# Editing a minibinder against shikimate kinase

The target is shikimate kinase from Brotocaccenecus cirricatena.

Target sequence: MRNLIFVGLPGSGKSTVGRLCAKALNLPFVDADKFLEQREGRSVADIFASSGEGYFRDLESRVLAELCRREGIVLATGGGAVLRRENRRLLRDGGLVIFLDRSPWAIRRTLRRQGRPLLTDDDAIFRLARQRRDLYRAAAHHSVNKSTARQAAEEAVRLWREEQT

Starting binder sequence: MKVTPESFAKMSKAERQKVIDYLKAEAKEYAERVKKRAKESGDEDRFVISAEDLFDLLLASLQ

The two are predicted to dock like this:
């Protein structure tokens, strides 16, 4: 039974869509960043602050390697999981990878409606999109762009079931 | 507090930690606000930004 793996920008709905898919498929849901935090005993923020980005990225790669060896899970990845080529390979070999290709315009609209944090600027999501979109595409077998998390989950489930038959 | 990518790069390790701690608290408060608004609107299936993804976005805002 293949894993179902989600990649995408912050705000693309990886965890929300992933939880919906896990429920619909009756599969365990795993969030890679939360798994990493539990193993390390520190939050992502604390790891960056005390040990640096390079250390965090090494942990992320180890966690992805472990999780991708499992079978029949729904996996949500951190927004930066695709930065390393080795991680993109682990993901593609580890399951069916769905890029939640939510536009940065739609994500910014969501941030504005929900009360954007004071320290973020309105264009940060566009900078991330410019830096990462081709990497998400390279990691993914399919791209999904739907108006709601429910619609995105329905399409992801359909694609996953087609792969199983 | 006004932090820019240039000022952040010049900070000592201790000063950077204070900024990161502040961003962590802000991200947590934002995630709670988003969750509360989703419950109040009855649209809990909306796209929600996780605390971890929000932290990624906040760091990108410093670059």
């Amino acid at each position: 039974m293949r894993n179902l793996i989600f990649v995408g920008l912050p705000g693309s709905g990886k965890s929300t869509v992933g939880r919906l898919c896990a429920k619909a498929l009756n599969l365990p849901f795993v969030d890679a960043d939360k798994f990493l935090e539990q193993r390390e005993g520190r939050s992502v923020a604390d790891i960056f602050a005390s040990s640096g980005e390079g250390y965090f990225r090494d942990l992320e790669s180890r966690v992805l390697a472990e999780l991708c060896r499992r079978e029949g899970i729904v996996l949500a990845t951190g927004g930066g999981a695709v930065l390393r080529r080795e991680n993109r390979r682990l993901l593609r070999d580890g399951g069916l990878v769905i890029f939640l290709d939510r536009s940065p315009w739609a994500i910014r609209r969501t941030l504005r409606r929900q009360g954007r944090p004071l320290l973020t600027d309105d264009d940060a999501i566009f900078r991330l999109a410019r830096q990462r979109r081709d990497l998400y595409r390279a990691a993914a077998h399919h791209s999904v762009n739907k108006s709601t998390a429910r619609q995105a989950a329905e399409e992801a489930v359909r694609l996953w079931r087609e792969e199983q038959t | 507090m006004k932090v820019t990518p240039e000022s952040f790069a010049k900070m000592s390790k201790a000063e950077r930690q204070k900024v990161i701690d502040y961003l962590k608290a802000e991200a947590k408060e934002y995630a709670e606000r988003v969750k509360k608004r989703a419950k109040e609107s009855g649209d809990e299936d909306r796209f929600v930004i996780s605390a971890e993804d929000l932290f990624d976005l906040l760091l990108a805002s410093l670059q």

All structures and outcomes described here come from computation, and none has been measured in an experiment.

## Round 1

Problem: What follows from R46S in the binder's loop together with L54I in its helix 3?

Solution: By the model, the variant is about as likely to bind as the starting design, which is retained. Binder R46 lies near target R113, so serine removes a possible repulsion, while binder L54 rests on target P117. The variant cannot be placed reliably, leaving its new contacts unknown.

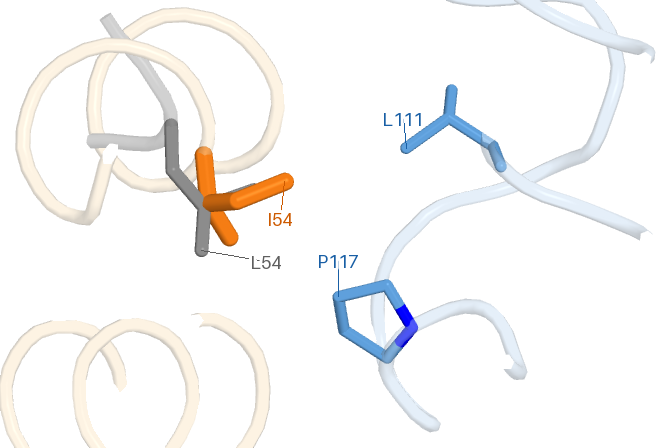
Binder edit L54I near target L111 and P117, with the old side chain gray, the new one orange and target residues blue. These views use one predicted model apiece and draw its polar contacts as dashes; the text follows the consensus of the predictions, so the two can differ.

## Round 2

Problem: How does the binder fare with D45E in the loop and L57K in helix 3?

Solution: It is less likely to bind, by the model, and both edits are dropped. Binder D45 forms a salt bridge with target R150, and binder L57 sits among target L111, A124 and I125. Glutamate preserves the charge, whereas lysine brings one into a nonpolar patch. L57K is therefore the likelier cause, though no dependable structure confirms this.

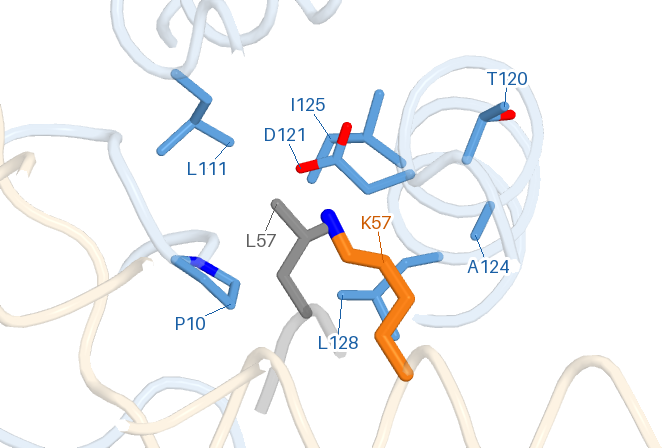
Binder edit L57K among target L111, A124, I125 and L128.

## Round 3

Problem: What happens when R37E in helix 2 accompanies F47V in the loop?

Solution: The predicted likelihood of binding hardly moves, so the starting design stays. Binder R37 only grazes target R113 and Q114, but binder F47 lies against target S12, G13, R102, T148 and A149. The variant's placement is uncertain, and the old contacts do not explain why losing the ring costs so little.

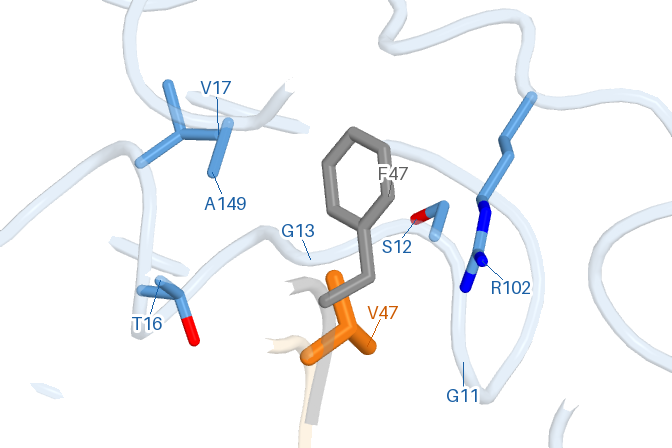
Binder edit F47V beside target S12, G13, R102 and A149.

## Round 4

Problem: What is the effect of M1R at the binder's N-terminus plus F47M in the loop?

Solution: The model finds binding about equally likely, and neither edit is kept. Binder M1 brushes target L119, while arginine finds no lasting partner. Binder M47 keeps target R102 and A149 and adds V17, suggesting that a flexible nonpolar chain can stand in for the ring. Elsewhere, binder Y30 gains a hydrogen bond as helix 3 sheds some contacts.

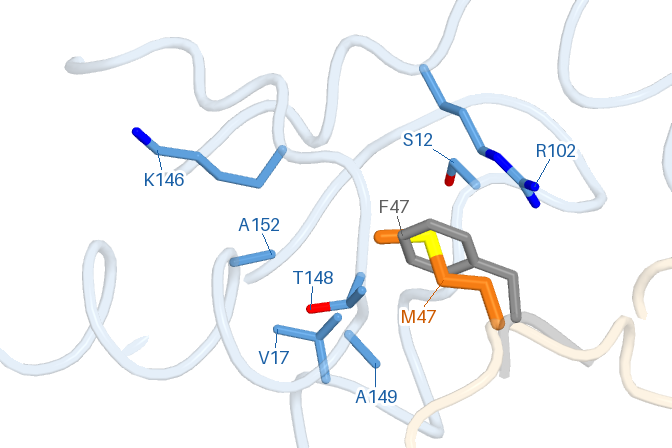
Binder edit F47M with target V17, R102 and A149.

## Round 5

Problem: Helix 2 receives L23Y and helix 3 receives A60E. How does the design respond?

Solution: It is about as likely to bind as before, by the model, and is set aside. Binder Y23 touches target L119 just as leucine does. Binder E60 keeps target L128 and adds a salt bridge to R132, but binder D53 loses its bridge to target K14, so gain and loss may cancel.

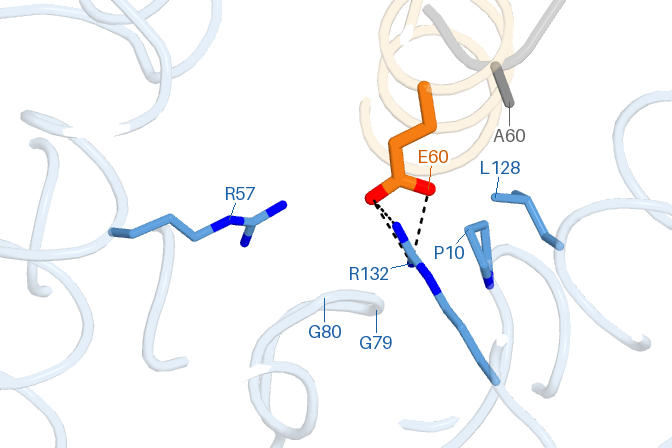
Binder edit A60E near target L128 and R132.

## Round 6

Problem: Where do I49N in the loop and S61E in helix 3 leave the binder?

Solution: The model makes it less likely to bind, so the pair is discarded. Binder I49 nestles against target G11 and L111, while binder S61 touches target T120 and hydrogen-bonds to the backbone of D121. Asparagine may be too polar for its site, or glutamate may repel target D121. Without a reliable pose or separate edits, the cause stays open.

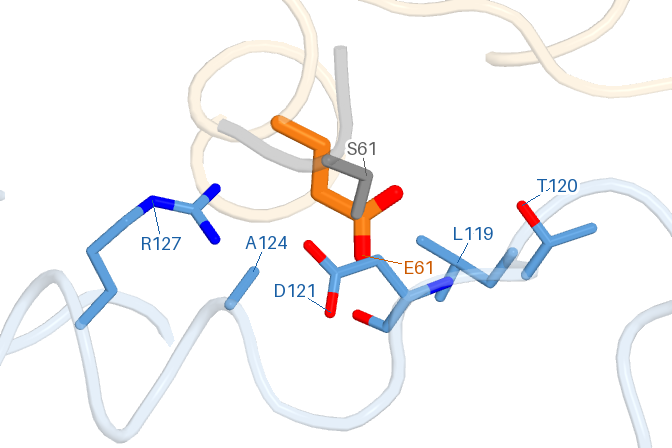
Binder edit S61E beside target T120, D121 and A124.

## Round 7

Problem: What comes of pairing V48T in the loop with L54I in helix 3?

Solution: Binding is predicted to be about as likely as for the starting design, which remains in place. Binder V48 scarcely reaches target T16, and binder L54 lies on target P117. The new contacts are unresolved, but both edits roughly preserve size, which may be why they are tolerated.

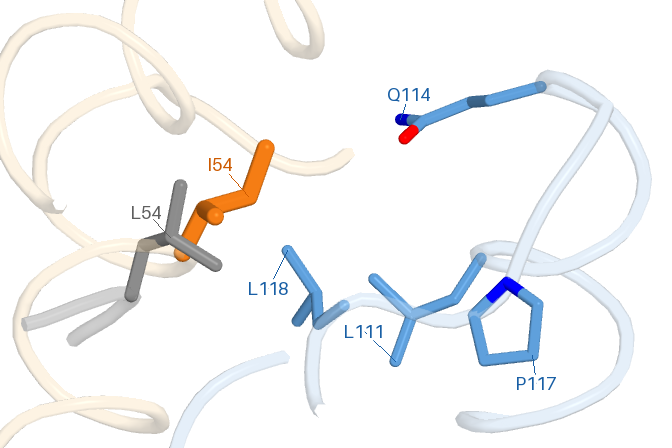
Binder edit L54I with target L111, Q114, P117 and L118.

## Round 8

Problem: How do Q17K in helix 2 and L54Y in helix 3 affect the design?

Solution: They leave its modelled chance of binding about level and are not adopted. Binder position 17 skims target A49 either way. Binder Y54 trades target P117 for L111 and a hydrogen bond to the backbone of L118, while binder S61 loses its bond to target D121. A larger ring apparently fits without net benefit.

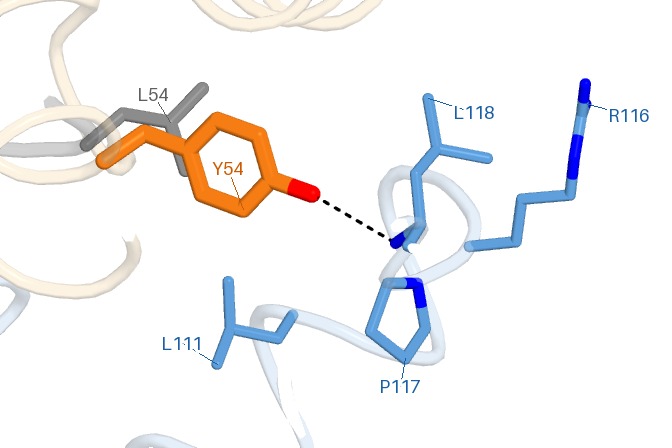
Binder edit L54Y among target L111, P117 and L118.

## Round 9

Problem: What results from D21K in helix 2 combined with E52V in helix 3?

Solution: This variant is more likely to bind, by the model, and becomes the best design so far. Binder D21 sits near the like-charged target D46, whereas the lysine makes no steady contact. Binder E52 bridges to target K34 but also lies by the acidic D33 and E37; valine instead rests on target D33 and V44. Removing negative charge beside these acids plausibly outweighs the lost bridge, though neither edit can be credited alone.

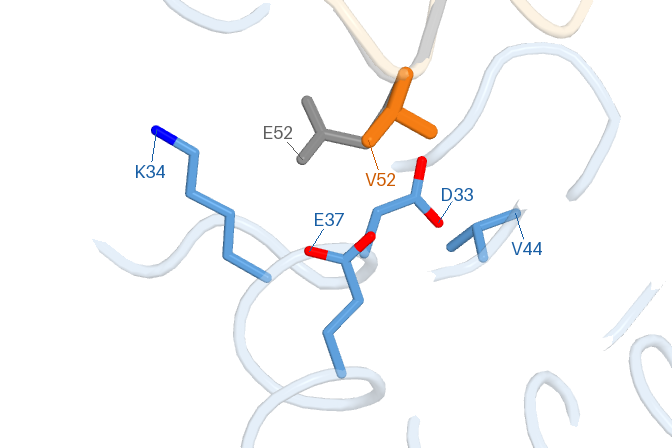
Binder edit E52V near target D33, K34, E37 and V44.

## Round 10

Problem: With D21K and E52V carried forward, what do Q17R in helix 2 and L57K in helix 3 do?

Solution: They make binding far less likely, by the model, and are rejected. In the best design so far, binder Q17 hydrogen-bonds to the backbone of target A49, and binder L57 contacts target P10, A124 and I125. No trustworthy pose emerges. A second setback involving L57K suggests that this patch resists charge, although Q17R may contribute.

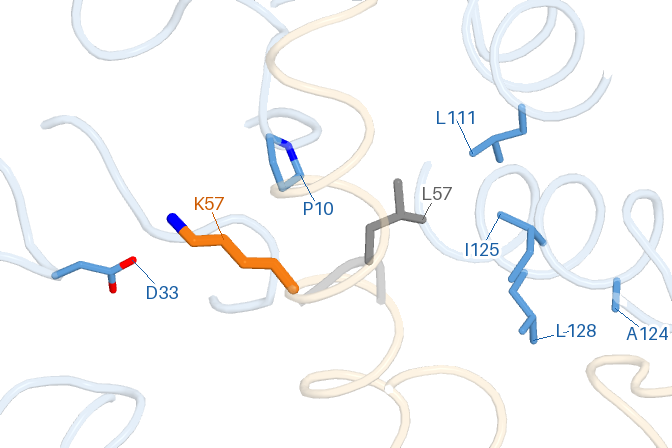
Binder edit L57K with target P10, A124 and I125.

## Round 11

Problem: The loop takes F47I and helix 3 takes D53L. What is the outcome?

Solution: The model rates this variant far less likely to bind, and it is dropped. Binder F47 occupies the site around target S12, R102 and A149. Binder D53 forms a salt bridge with target K14 and a hydrogen bond to the backbone of G11, neither possible for a leucine side chain. The new arrangement is uncertain, but earlier tolerance of valine and methionine at position 47 points toward D53L.

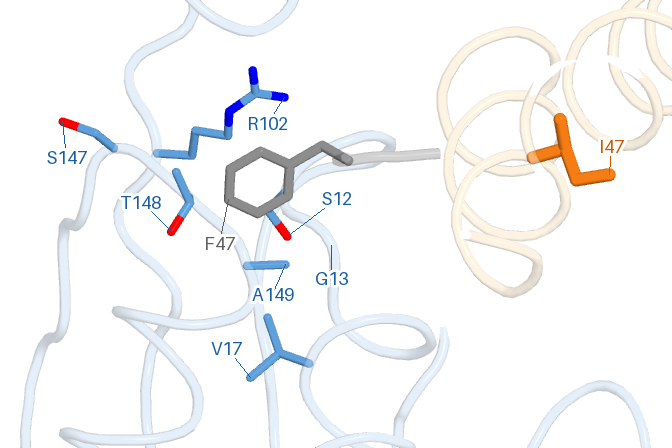
Binder edit F47I, laid onto the earlier design's pose, near target S12, G13, R102 and A149.

## Round 12

Problem: How does the design fare with Q17I and E26W, both in helix 2?

Solution: Binding becomes far less likely in the model, so neither edit survives. Isoleucine cannot reproduce the side-chain hydrogen bond from binder Q17 to target A49. Binder E26 only just reaches target L118, and a bulky tryptophan might crowd that target loop. With no reliable placement, these contacts do not account for so large a drop.

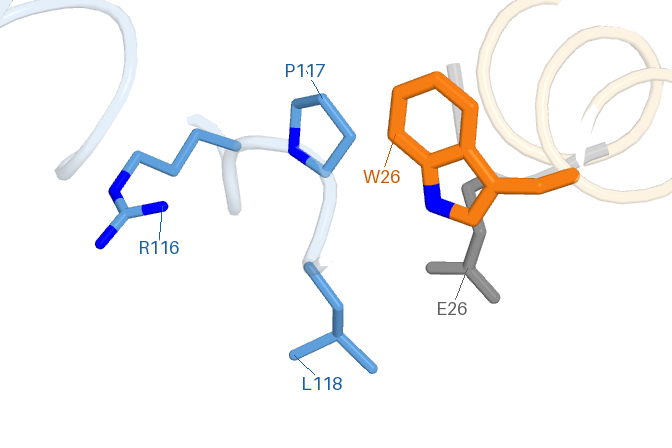
Binder edit E26W beside target R116, P117 and L118.

## Round 13

Problem: What follows from K24H in helix 2 and L59M in helix 3?

Solution: By the model, binding is about as likely as before, and the best design so far stands. Binder H24 keeps contact with target A45 but gives up lysine's salt bridge to target D46. Binder M59 loses leucine's contact with target F48. Neither lost interaction appears essential.

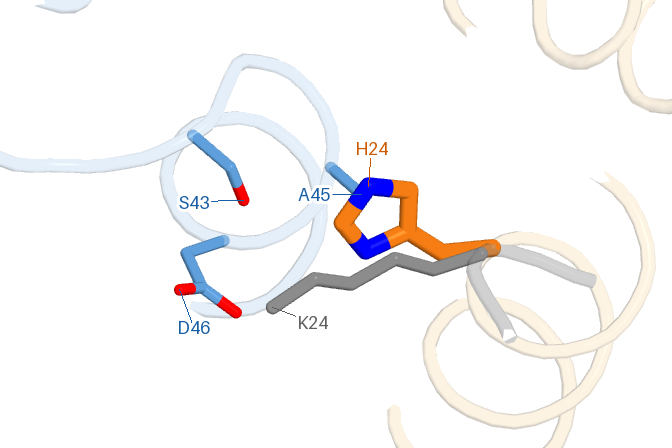
Binder edit K24H near target S43, A45 and D46.

## Round 14

Problem: What happens when helix 3 carries both D56M and A60Y?

Solution: The model judges the design more likely to bind, making it the best design so far. Binder D56 touches target P10 and bridges to R132, whereas methionine lies against target F48 and F56. Binder A60 meets only target L128; tyrosine also reaches target A124, R127 and Q131, hydrogen-bonding to the last. Broader packing seems to repay the lost salt bridge, but each edit's share is unknown.

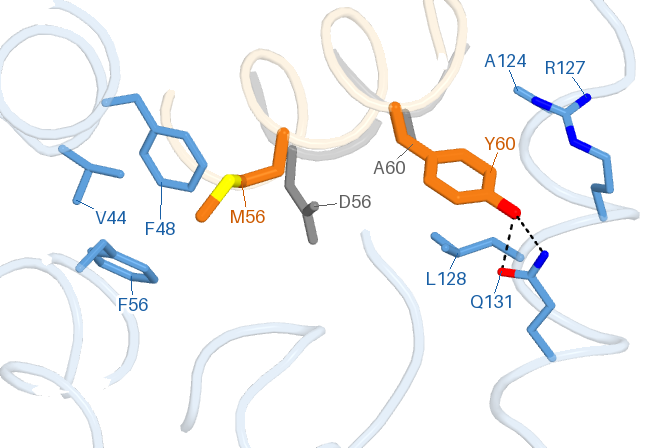
Binder edits D56M and A60Y with target F48, F56, R127, L128 and Q131.

## Round 15

Problem: With D56M and A60Y retained, what is the effect of M1F at the N-terminus and R37V in helix 2?

Solution: The computed likelihood of binding is essentially unchanged, and the edits are left behind. Binder position 1 has no stable target contact with either residue. Valine loses the hydrogen bond from binder R37 to the backbone of target Q114, while binder L23 gains contact with target L119. Both edited positions look peripheral.

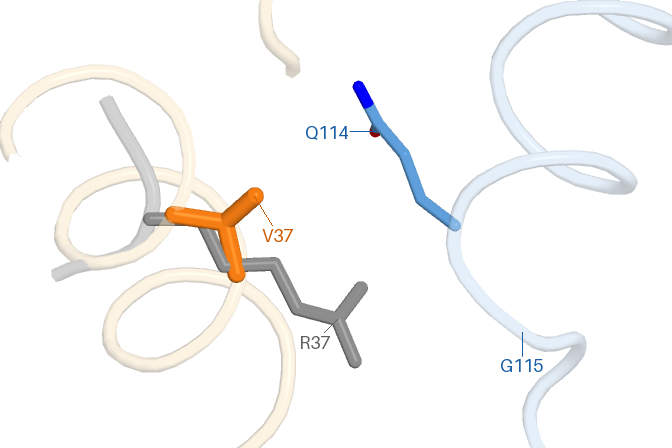
Binder edit R37V near target Q114 and G115.

## Round 16

Problem: How does the binder respond to Q17K and K24G in helix 2?

Solution: It is more likely to bind, by the model, and takes over as the best design so far. Binder K17 still touches target A49 but lacks glutamine's hydrogen bond. Binder G24 loses the bridge to target D46 and merely brushes A45. Meanwhile, binder K21, F55 and Y60 gain contacts with target A49, V44 and R127, respectively. The edited sites do not explain the gain, which may reflect the helices settling differently.

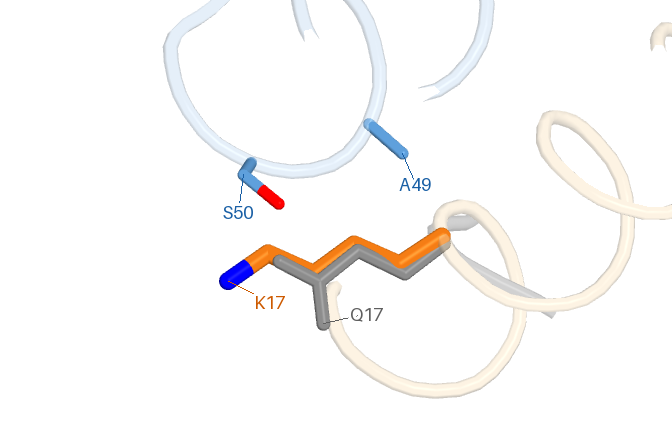
Binder edit Q17K beside target A49 and S50.

## Round 17

Problem: Building on Q17K and K24G, what do V34T in helix 2 and I49V in the loop bring?

Solution: The variant is about equally likely to bind, by the model, and is not kept. Binder T34 meets target Q114 as valine does. Binder V49 holds target G11 and L111 but lets go of P10, which binder L57 picks up. These modest changes in shape seem easily absorbed.

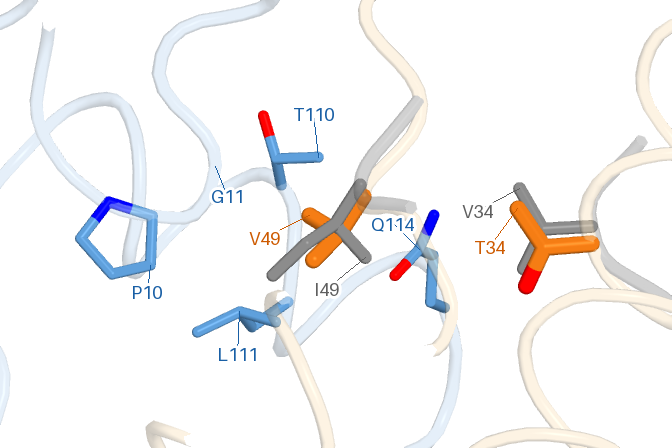
Binder edits I49V and V34T with target P10, G11, L111 and Q114.

## Round 18

Problem: What results from V48I in the loop plus L58V in helix 3?

Solution: The model sees no real change in the likelihood of binding, so neither edit is adopted. Binder position 48 still only grazes target T16. Binder V58 keeps leucine's contact with target L119 and adds L118, suggesting that either nonpolar side chain serves.

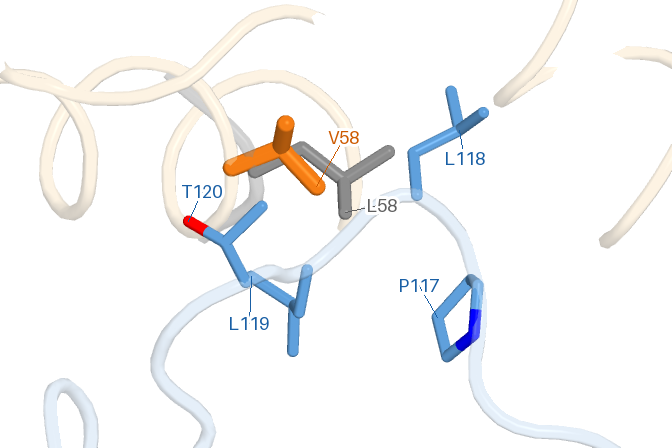
Binder edit L58V near target L118, L119 and T120.

## The final design

The overall best comes from round 16 and carries Q17K, D21K, K24G, E52V, D56M and A60Y. By the model, it is far more likely to bind than the starting design, and its interface is predicted with confidence.

Final binder sequence: MKVTPESFAKMSKAERKKVIKYLGAEAKEYAERVKKRAKESGDEDRFVISAVDLFMLLLYSLQ

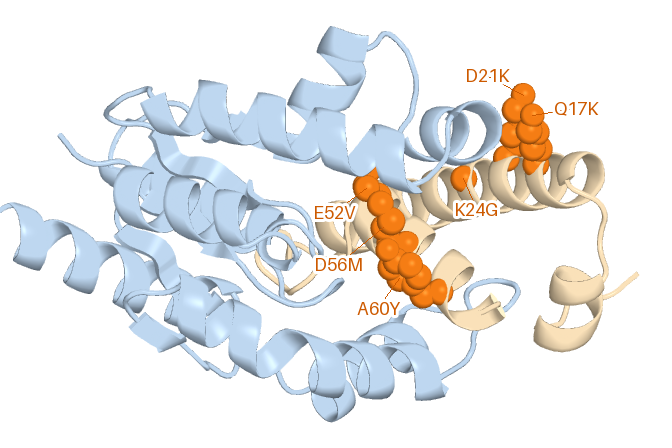
The whole final complex, with the target pale blue, the binder pale orange and side chains that differ from the start as orange spheres.

## What this target wants from a binder

The predictions favor a largely nonpolar face on binder helix 3. Binder V52, F55, M56 and L59 cover the target surface around V44, F48 and F56, while binder L54, L57 and L58 meet target P117, L119, A124 and I125. Tyrosine is favored at position 60 alongside methionine at 56; in the final design it rests on target L128 and hydrogen-bonds to target E53 and R57.

In the binder's loop, nonpolar side chains suit positions 47 and 49, with some freedom in size. The favored design also keeps salt bridges from binder D53 to target K14 and from binder D45 to target R150. On helix 2, binder K17, I20 and K21 gather around target A49, and binder Y30 lies along target G115 to P117. Position 24 needs no salt bridge.

The predictions lean against acidic residues at binder positions 21 and 52, near the target's own acids, and against lysine at 57. D53L, I49N, S61E, E26W, Q17I and Q17R also call for caution, though each is seen only in a pair and its individual effect remains uncertain.